# Mutating a nanobody against an OmpR/PhoB-type domain

The target was an OmpR/PhoB-type domain-containing protein from Frankiaceae, possibly represented here by a single domain. Its binding site consisted mainly of helices and adjoining loops, which presented exposed backbone, hydrophobic patches and several basic side chains.

Target sequence: MHLDRASWEARADGRRLDLTYLEFEVLDFLVRSPGRVHSRAVLLRDVWGNQGEGGPVPGERSVDVLITRLRNKIGPGRRHEIETVRRVGYRYRPAEAAAQR

Starting nanobody sequence: EVQLVESGGGLVQAGGSLRLSCAASGSISSVLDVGWYRQAPGKQRVVVASILEGGILDYSNSVKGRFTISRDNAKNTVYLQMNSLKPEDTAVYYCWLLSSAGAEYWGQGTQVTVSS

Predicted structure:
């Protein structure tokens, strides 16, 4: 999984992903701390809230919807790298690390 | 229960415009998120534009600047204005709603075909 914030480009297995702005921001946030579990509230605060806009922040369900959209765009070969930790939140676990275990 | 009917699709030349409409059978004022997905032949259905709770607009990179999503709660309708259309935009377009109760509603889809 390769992200370049300067070009707003995300790639999985060499394939360019056509992400929305928020999908890119969530993916970037997760991959910067591999293995760390982030609650829905943290994701809302640190991703949606850090956009610099004064508007209201959506409810936690919007995180679940966006994670589902993101997994679909990443595709079946890598969707498991975005993990749901039941009752806690979401984390990124790269396939290279999973393969070594 | 909400039922969705898309309209406004069709055949258009590259560079042209279309406006998709999604009529809901009930009020959409309590709906949290609305969106448009598309499915090109042989590909999965993916979101291209959405209005999230709080009015946050979110577009895929491939359509940003060309497509505009909007909603009119008085008319219970969601729109997608598609400008500067490209052959790559050819797909079946689906309207999508997310209720406050977590229910998802989908339309049956409308075909958009962009010829070169």
């Amino acid at each position: 999984m390769h992200l370049d914030r300067a070009s707003w480009e995300a790639r999985a297995d060499g394939r360019r992903l056509d992400l929305t702005y928020l999908e890119f921001e969530v993916l970037d946030f997760l991959v910067r701390s591999p293995g760390r579990v982030h609650s829905r509230a943290v994701l809302l605060r640190d991703v949606w809230g850090n956009q610099g806009e004064g508007g209201p922040v959506p409810g936690e369900r919007s995180v679940d919807v966006l994670i589902t959209r993101l997994r679909n765009k990443i595709g079946p070969g890598r969707r498991h790298e975005i993990e749901t930790v039941r009752r806690v939140g979401y984390r990124y676990r790269p396939a290279e690390a999973a393969a070594q275990r | 229960e909400v039922q969705l009917v898309e309209s406004g699709g069709g055949l258009v030349q590259a560079g042209g415009s279309l406006r998709l409409s999604c009529a809901a059978s009930g009020s959409i004022s309590s709906v949290l998120d609305v969106g448009w997905y598309r499915q090109a032949p042989g590909k999965q259905r993916v979101v291209v534009a959405s209005i999230l709770e709080g009015g946050i607009l979110d577009y895929s990179n491939s359509v940003k600047g060309r497509f505009t999503i909007s909603r009119d709660n008085a008319k219970n309708t969601v729109y997608l204005q598609m400008n500067s259309l490209k052959p790559e935009d050819t797909a079946v377009y689906y309207c999508w709603l997310l209720s406050s109760a977590g229910a998802e509603y989908w339309g049956q889809g409308t075909q958009v075909t962009v010829s070169s």

All structures and binding effects described here were computed, and none was measured. Residues are numbered sequentially along each chain, without an antibody numbering scheme. Each step mutated the best design so far, called the template, and was compared with it.

## 1. Asp58Ile

The first step placed isoleucine at the binder's Asp58, in CDR2. The aspartate packed against the target's Thr20 and Leu22 and hydrogen-bonded to Thr20 and the backbone of Tyr21 and Leu22. The mutation left the predicted hold on the target far looser and was discarded. No reliable pose emerged, plausibly because a hydrocarbon side chain cannot accept hydrogen bonds.

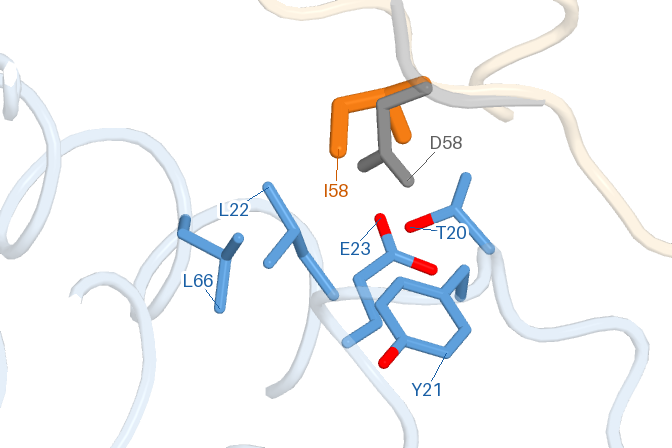
Asp58Ile laid onto the template's pose, with the old side chain in gray, the new in orange, and the target's Thr20, Tyr21, Leu22, Glu23 and Leu66 in blue. Throughout, dashed lines are the polar contacts of just the one model drawn; the text follows the consensus of the predictions, so the two can differ.

## 2. Asp58Glu

Glutamate kept the charge of the binder's Asp58 but lengthened the side chain that met the target's Thr20 to Leu22. Recognition was predicted to deteriorate sharply, and the template stood. The binder could not be placed with confidence. Charge alone seemed insufficient: backbone amides at the start of a helix favor a precisely positioned acceptor, and the extra methylene probably displaced it.

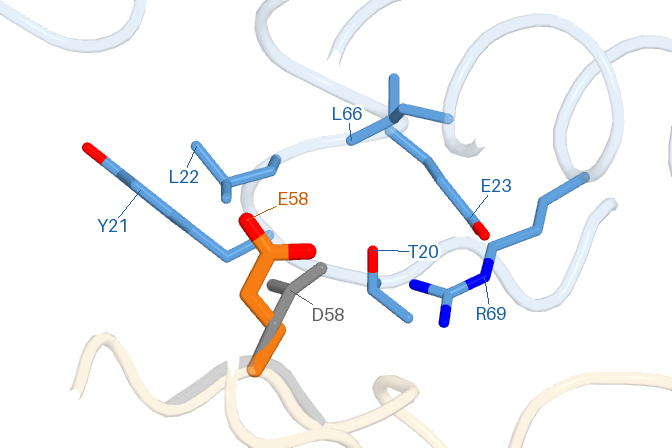
Asp58Glu laid onto the template's pose, near the target's Thr20 to Glu23, Leu66 and Arg69.

## 3. Asp58Met

Flexible, nonpolar methionine next replaced the same hydrogen-bonding aspartate. In the model this amounted to a severe downgrade to binding, and it was dropped. The pose was again uncertain, suggesting that any packing against the target's Leu22 could not substitute for the carboxylate.

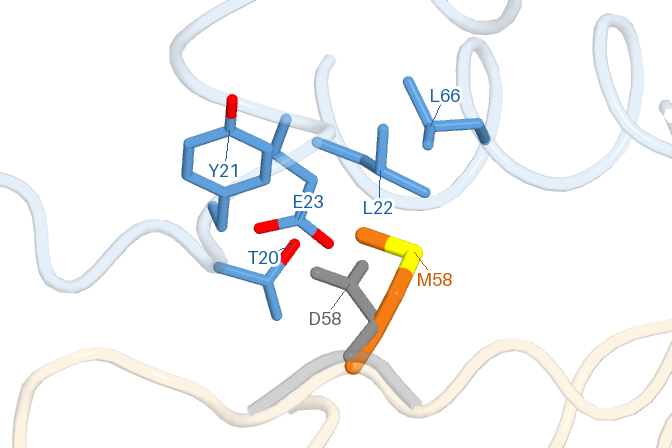
Asp58Met laid onto the template's pose, near the target's Thr20 to Glu23 and Leu66.

## 4. Leu32Phe

The binder's Leu32, in CDR1, only grazed the target's Arg61. When it became phenylalanine, predicted binding went up, and the variant became the template.

Phe32 made no persistent contact with the target. Elsewhere, the binder's Leu52 settled against the target's Trp48 and Pro58, while its Val47, Ser60 and Trp96 lost contacts with the target's Lys73, Asp18 and Arg69, respectively. The benefit may therefore have been indirect, through a slight reseating of the loops.

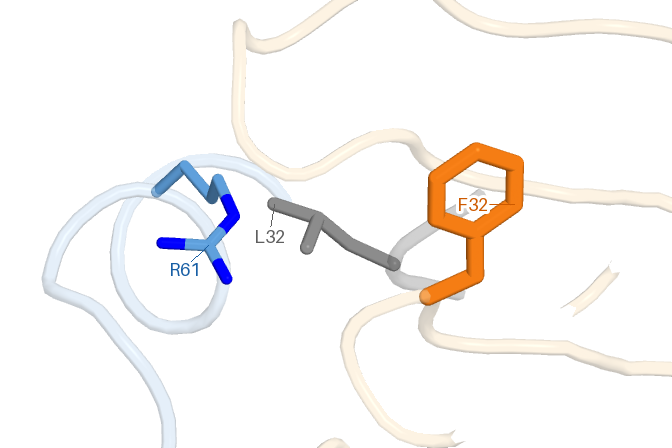
Leu32Phe beside the target's Arg61.

## 5. Asp33Glu

The binder's Asp33, in CDR1, hydrogen-bonded to the target's Ser62. Taken on its own, lengthening it to glutamate appeared binding-neutral in the prediction, so the template was retained.

Glu33 reached the target's Arg69 and formed a salt bridge, and the binder's Phe32 packed on the target's Arg61 and Ser62. However, the binder's Leu52 left the target's Pro58, and its Leu98 left the target's Val65. These gains and losses may have cancelled.

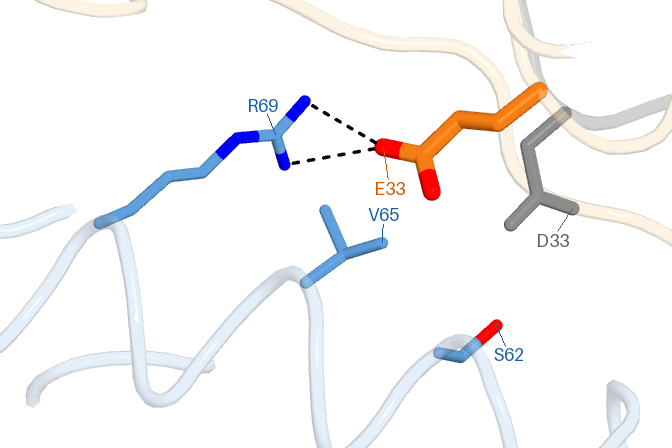
Asp33Glu with the target's Ser62, Val65 and Arg69.

## 6. Gly102Asp

Aspartate was introduced at the binder's Gly102, a CDR3 residue that brushed the target's Arg61. The modelled hold became looser, and the mutation was not kept.

Asp102 did pack against Arg61 and form a salt bridge with it. Despite further gains elsewhere, the binder's Asp33 lost its bond to the target's Ser62, and its Leu52 lost the target's Trp48 and Pro58. An exposed ion pair apparently could not repay that rearrangement.

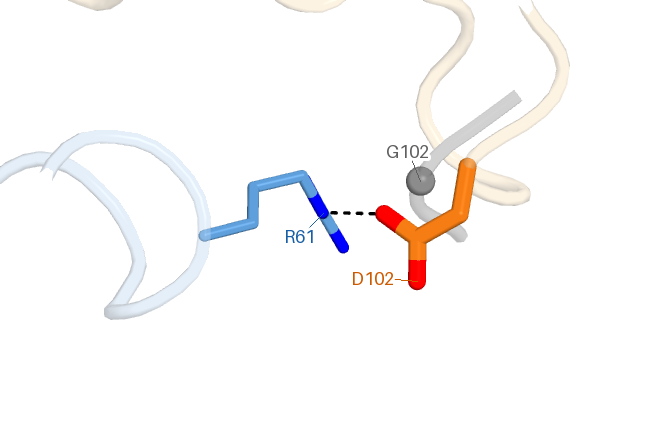
Gly102Asp beside the target's Arg61.

## 7. Leu98Phe

The binder's Leu98, in CDR3, lay against the target's Arg61 and Val65. With phenylalanine there, recognition was expected to deteriorate, and leucine stayed.

The ring reached the same partners and some contacts of the starting design returned, but the binder's Asp33 and Leu52 lost theirs. The added bulk may have shifted the nanobody without finding new surface to cover.

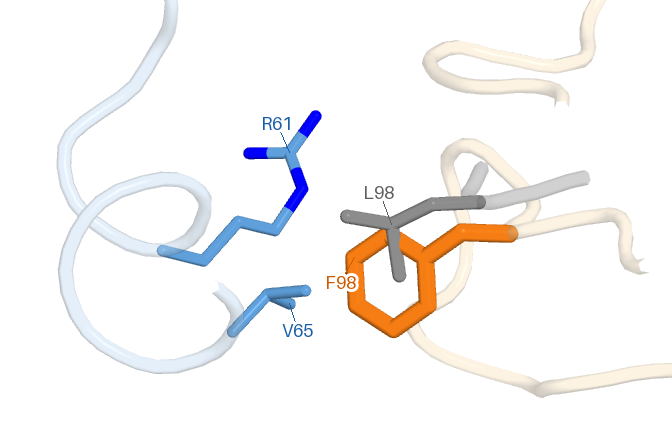
Leu98Phe with the target's Arg61 and Val65.

## 8. Asp58Met

Methionine was tested again at the binder's position 58, now with Phe32 present and the aspartate still bonded to the target's Thr20 to Leu22. It registered as a major downgrade to predicted binding and was rejected. No dependable pose was found, so Phe32 did not appear to relieve the need for aspartate.

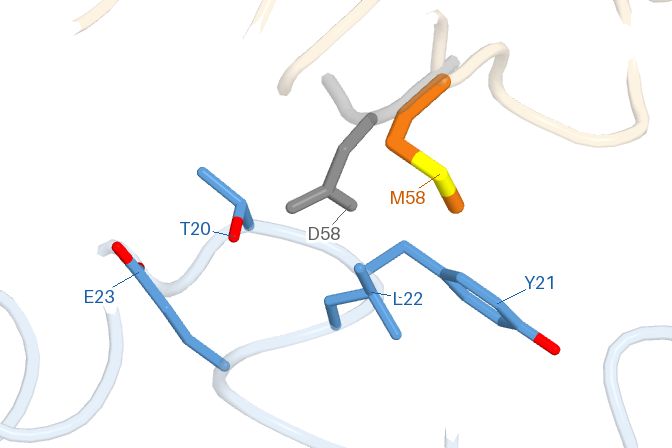
Asp58Met near the target's Thr20 to Glu23.

## 9. Asp58Ser

Serine offered a small polar group where the binder's Asp58 engaged the target's Thr20 and neighboring backbone. Computed binding went down steeply, and the template was unchanged. The placement of the binder was unresolved. A short, neutral hydroxyl probably could not bridge several donors as the carboxylate had.

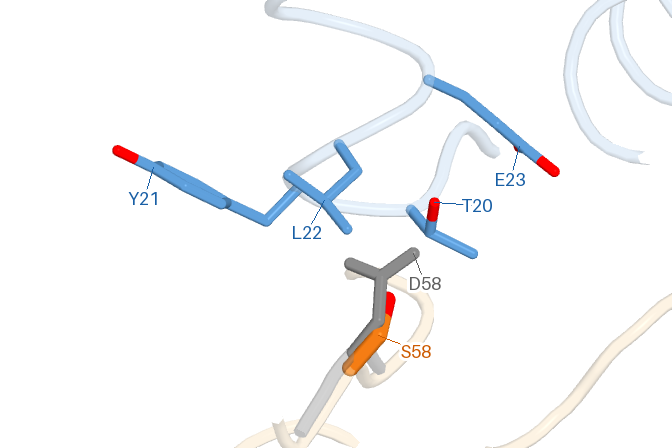
Asp58Ser laid onto the template's pose, near the target's Thr20 to Glu23.

## 10. Ser100Glu

The binder's Ser100, in CDR3, hydrogen-bonded through its backbone to the target's Arg61. By itself, glutamate here appeared to disfavor modelled binding, and it was set aside.

The backbone bond survived, but no salt bridge formed. The binder's Phe32 gained packing on Arg61, while its Leu52 and Leu98 lost the target's Pro58 and Val65, respectively. The new charge seemed to disturb packing without earning a partner.

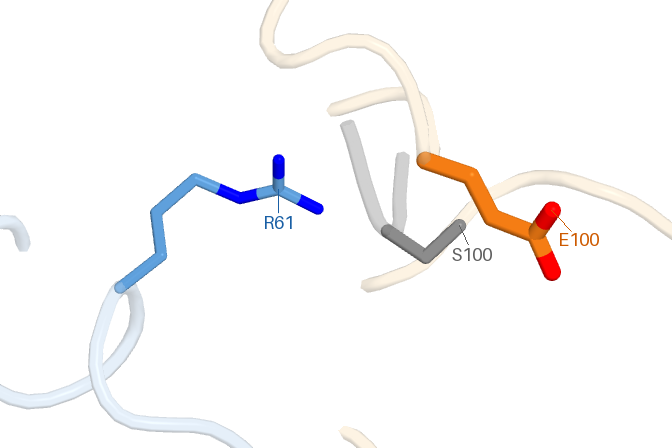
Ser100Glu beside the target's Arg61.

## 11. Ile56Thr

The binder's Ile56, in CDR2, rested on the target's Pro58. Exchanging it for threonine left the predicted hold much looser, so isoleucine remained. No trustworthy pose was obtained. Threonine is also branched but is smaller and polar, and it presumably covered this hydrophobic patch poorly.

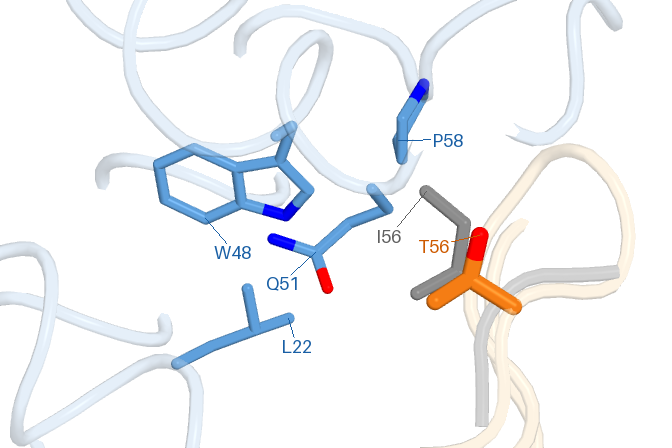
Ile56Thr laid onto the template's pose, near the target's Leu22, Trp48, Gln51 and Pro58.

## 12. Ser99Ile

The backbone of the binder's Ser99 also hydrogen-bonded to the target's Arg61. With isoleucine in its place, recognition was predicted to deteriorate, and the mutation was abandoned.

Ile99 had no stable contact with the target, and the binder's adjacent Leu98 lost the target's Val65. The branched side chain may have altered the local shape of CDR3.

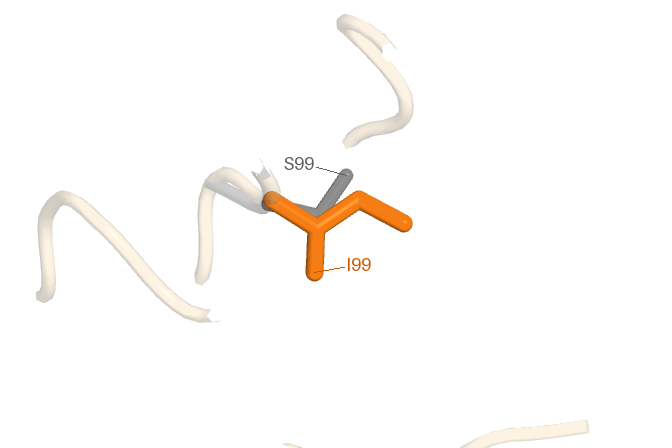
Ser99Ile, with no target residue close enough to be drawn.

## 13. Gly102Ala

Alanine added only a methyl group to the binder's Gly102, at the fringe of the target's Arg61. This was computed to be a downgrade to binding, and glycine was kept.

Ala102 still hardly met Arg61, yet the changes elsewhere matched those of Gly102Asp, including the lost contacts of the binder's Asp33 and Leu52. The shared pattern suggested that the loop depended on glycine's small size or backbone freedom.

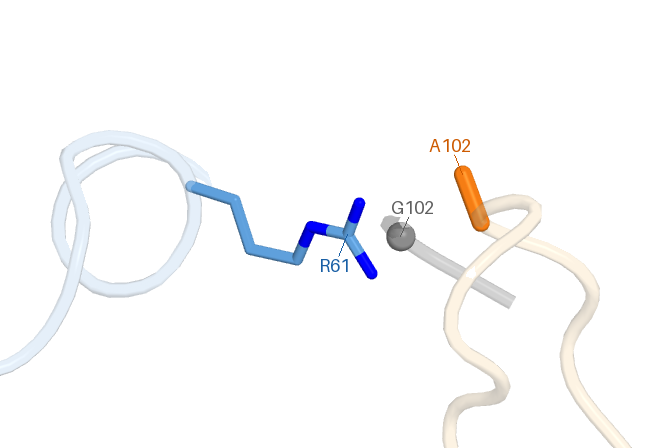
Gly102Ala beside the target's Arg61.

## 14. Leu52Tyr

The binder's Leu52, in CDR2, packed on the target's Trp48 and Pro58. When tyrosine was substituted, predicted binding rose, and this design became the template.

Tyr52 kept both partners, extended to the target's Leu22 and Ser62, and hydrogen-bonded to the target's Arg69. The binder's Tyr37 and Ser50 also gained contacts with Arg69, although its Ile56 left Pro58. Tyrosine probably suited a recess that offered nonpolar walls for the ring and a polar partner for the hydroxyl.

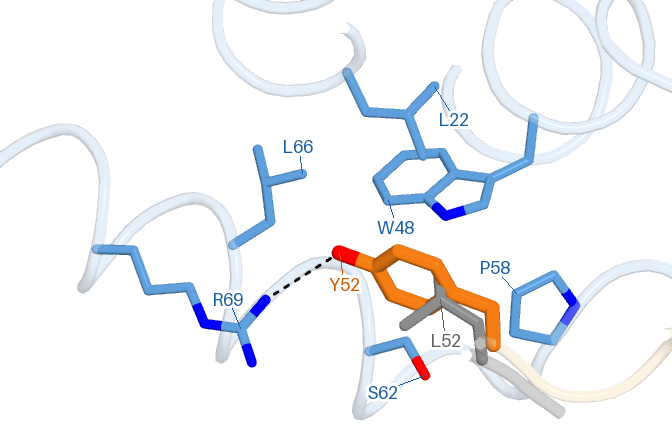
Leu52Tyr among the target's Leu22, Trp48, Pro58, Ser62, Leu66 and Arg69.

## 15. Asp33Glu

Glutamate again replaced the binder's Asp33, which still bonded to the target's Ser62, this time with Tyr52 present. The mutation appeared to favor predicted binding and was carried forward.

Glu33 formed a salt bridge with the target's Arg69, to which the binder's Ser50 lost its hydrogen bond. The binder's Phe32 now packed on the target's Pro58, Gly59 and Arg61. The packing losses of step 5 did not recur, perhaps because Tyr52 held the interface more firmly. A mutation's value thus depended on its background.

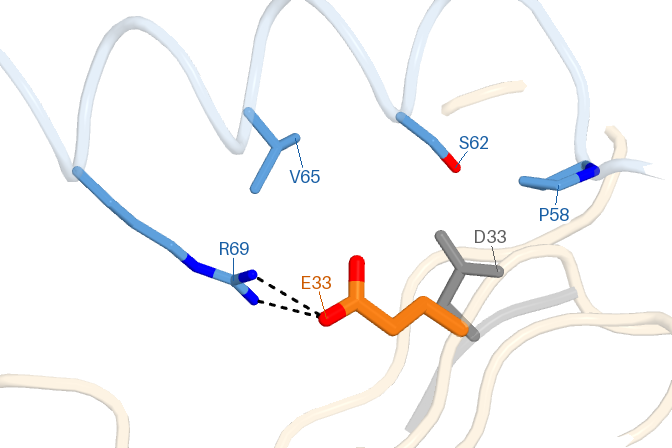
Asp33Glu with the target's Pro58, Ser62, Val65 and Arg69.

## 16. Glu33Phe

Phenylalanine replaced the binder's Glu33, the salt-bridge partner of the target's Arg69. The modelled hold became far looser, and glutamate was retained.

Phe33 packed on the target's Arg61, Ser62 and Val65, and some contacts appeared elsewhere. However, the salt bridge vanished and the binder's Phe32 lost all its packing on the target. The new ring probably displaced its neighbor while leaving Arg69 without that countercharge.

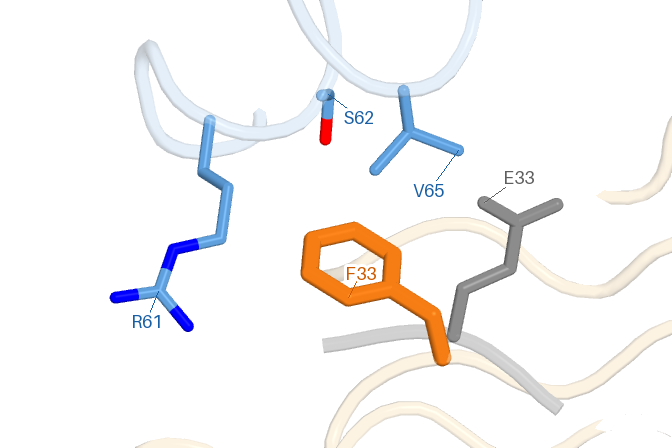
Glu33Phe with the target's Arg61, Ser62 and Val65, the old binder laid onto the new pose.

## The final design and what the predictions favored

The best design, from step 15, carried Leu32Phe/Asp33Glu/Leu52Tyr. It was predicted to bind far better than the starting nanobody, through a confidently modelled interface.

Final sequence: EVQLVESGGGLVQAGGSLRLSCAASGSISSVFEVGWYRQAPGKQRVVVASIYEGGILDYSNSVKGRFTISRDNAKNTVYLQMNSLKPEDTAVYYCWLLSSAGAEYWGQGTQVTVSS

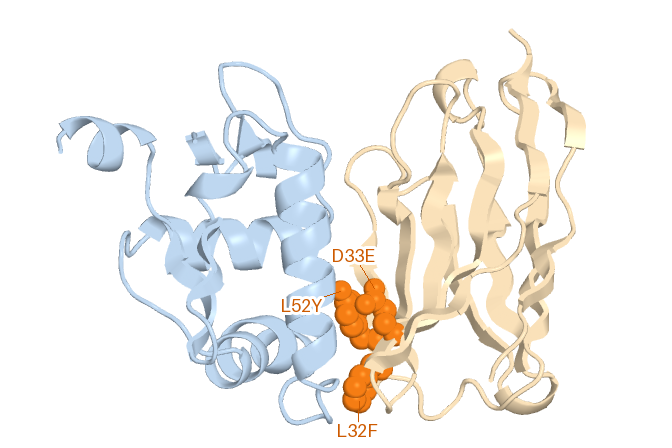
The final complex, with the target pale blue, the binder pale orange and the side chains that differ from the start as orange spheres.

The predictions favored aspartate at binder position 58, bonded to the target's Thr20 and the backbone of Tyr21 and Leu22; longer, smaller and nonpolar replacements all fared far worse. The binder's Tyr59, Asn61 and Ser62 extended this polar edge along the target's Asp18 to Tyr21, though they were never varied.

Around the target's Trp48 and Pro58, the models favored hydrophobic cover from the binder's Phe32, Tyr52 and Ile56, the last finally lying against the target's Trp48, Gln51 and Gly52. The target's Arg69 was best served by hydroxyls from the binder's Tyr37 and Tyr52 together with the carboxylate of its Glu33.

In CDR3, the predictions favored keeping Leu98 against the target's Val65, along with the small Ser99, Ser100 and Gly102. They argued against extra bulk in this loop, further acids at positions 100 or 102 near the target's Arg61, threonine at position 56 and an aromatic ring at position 33.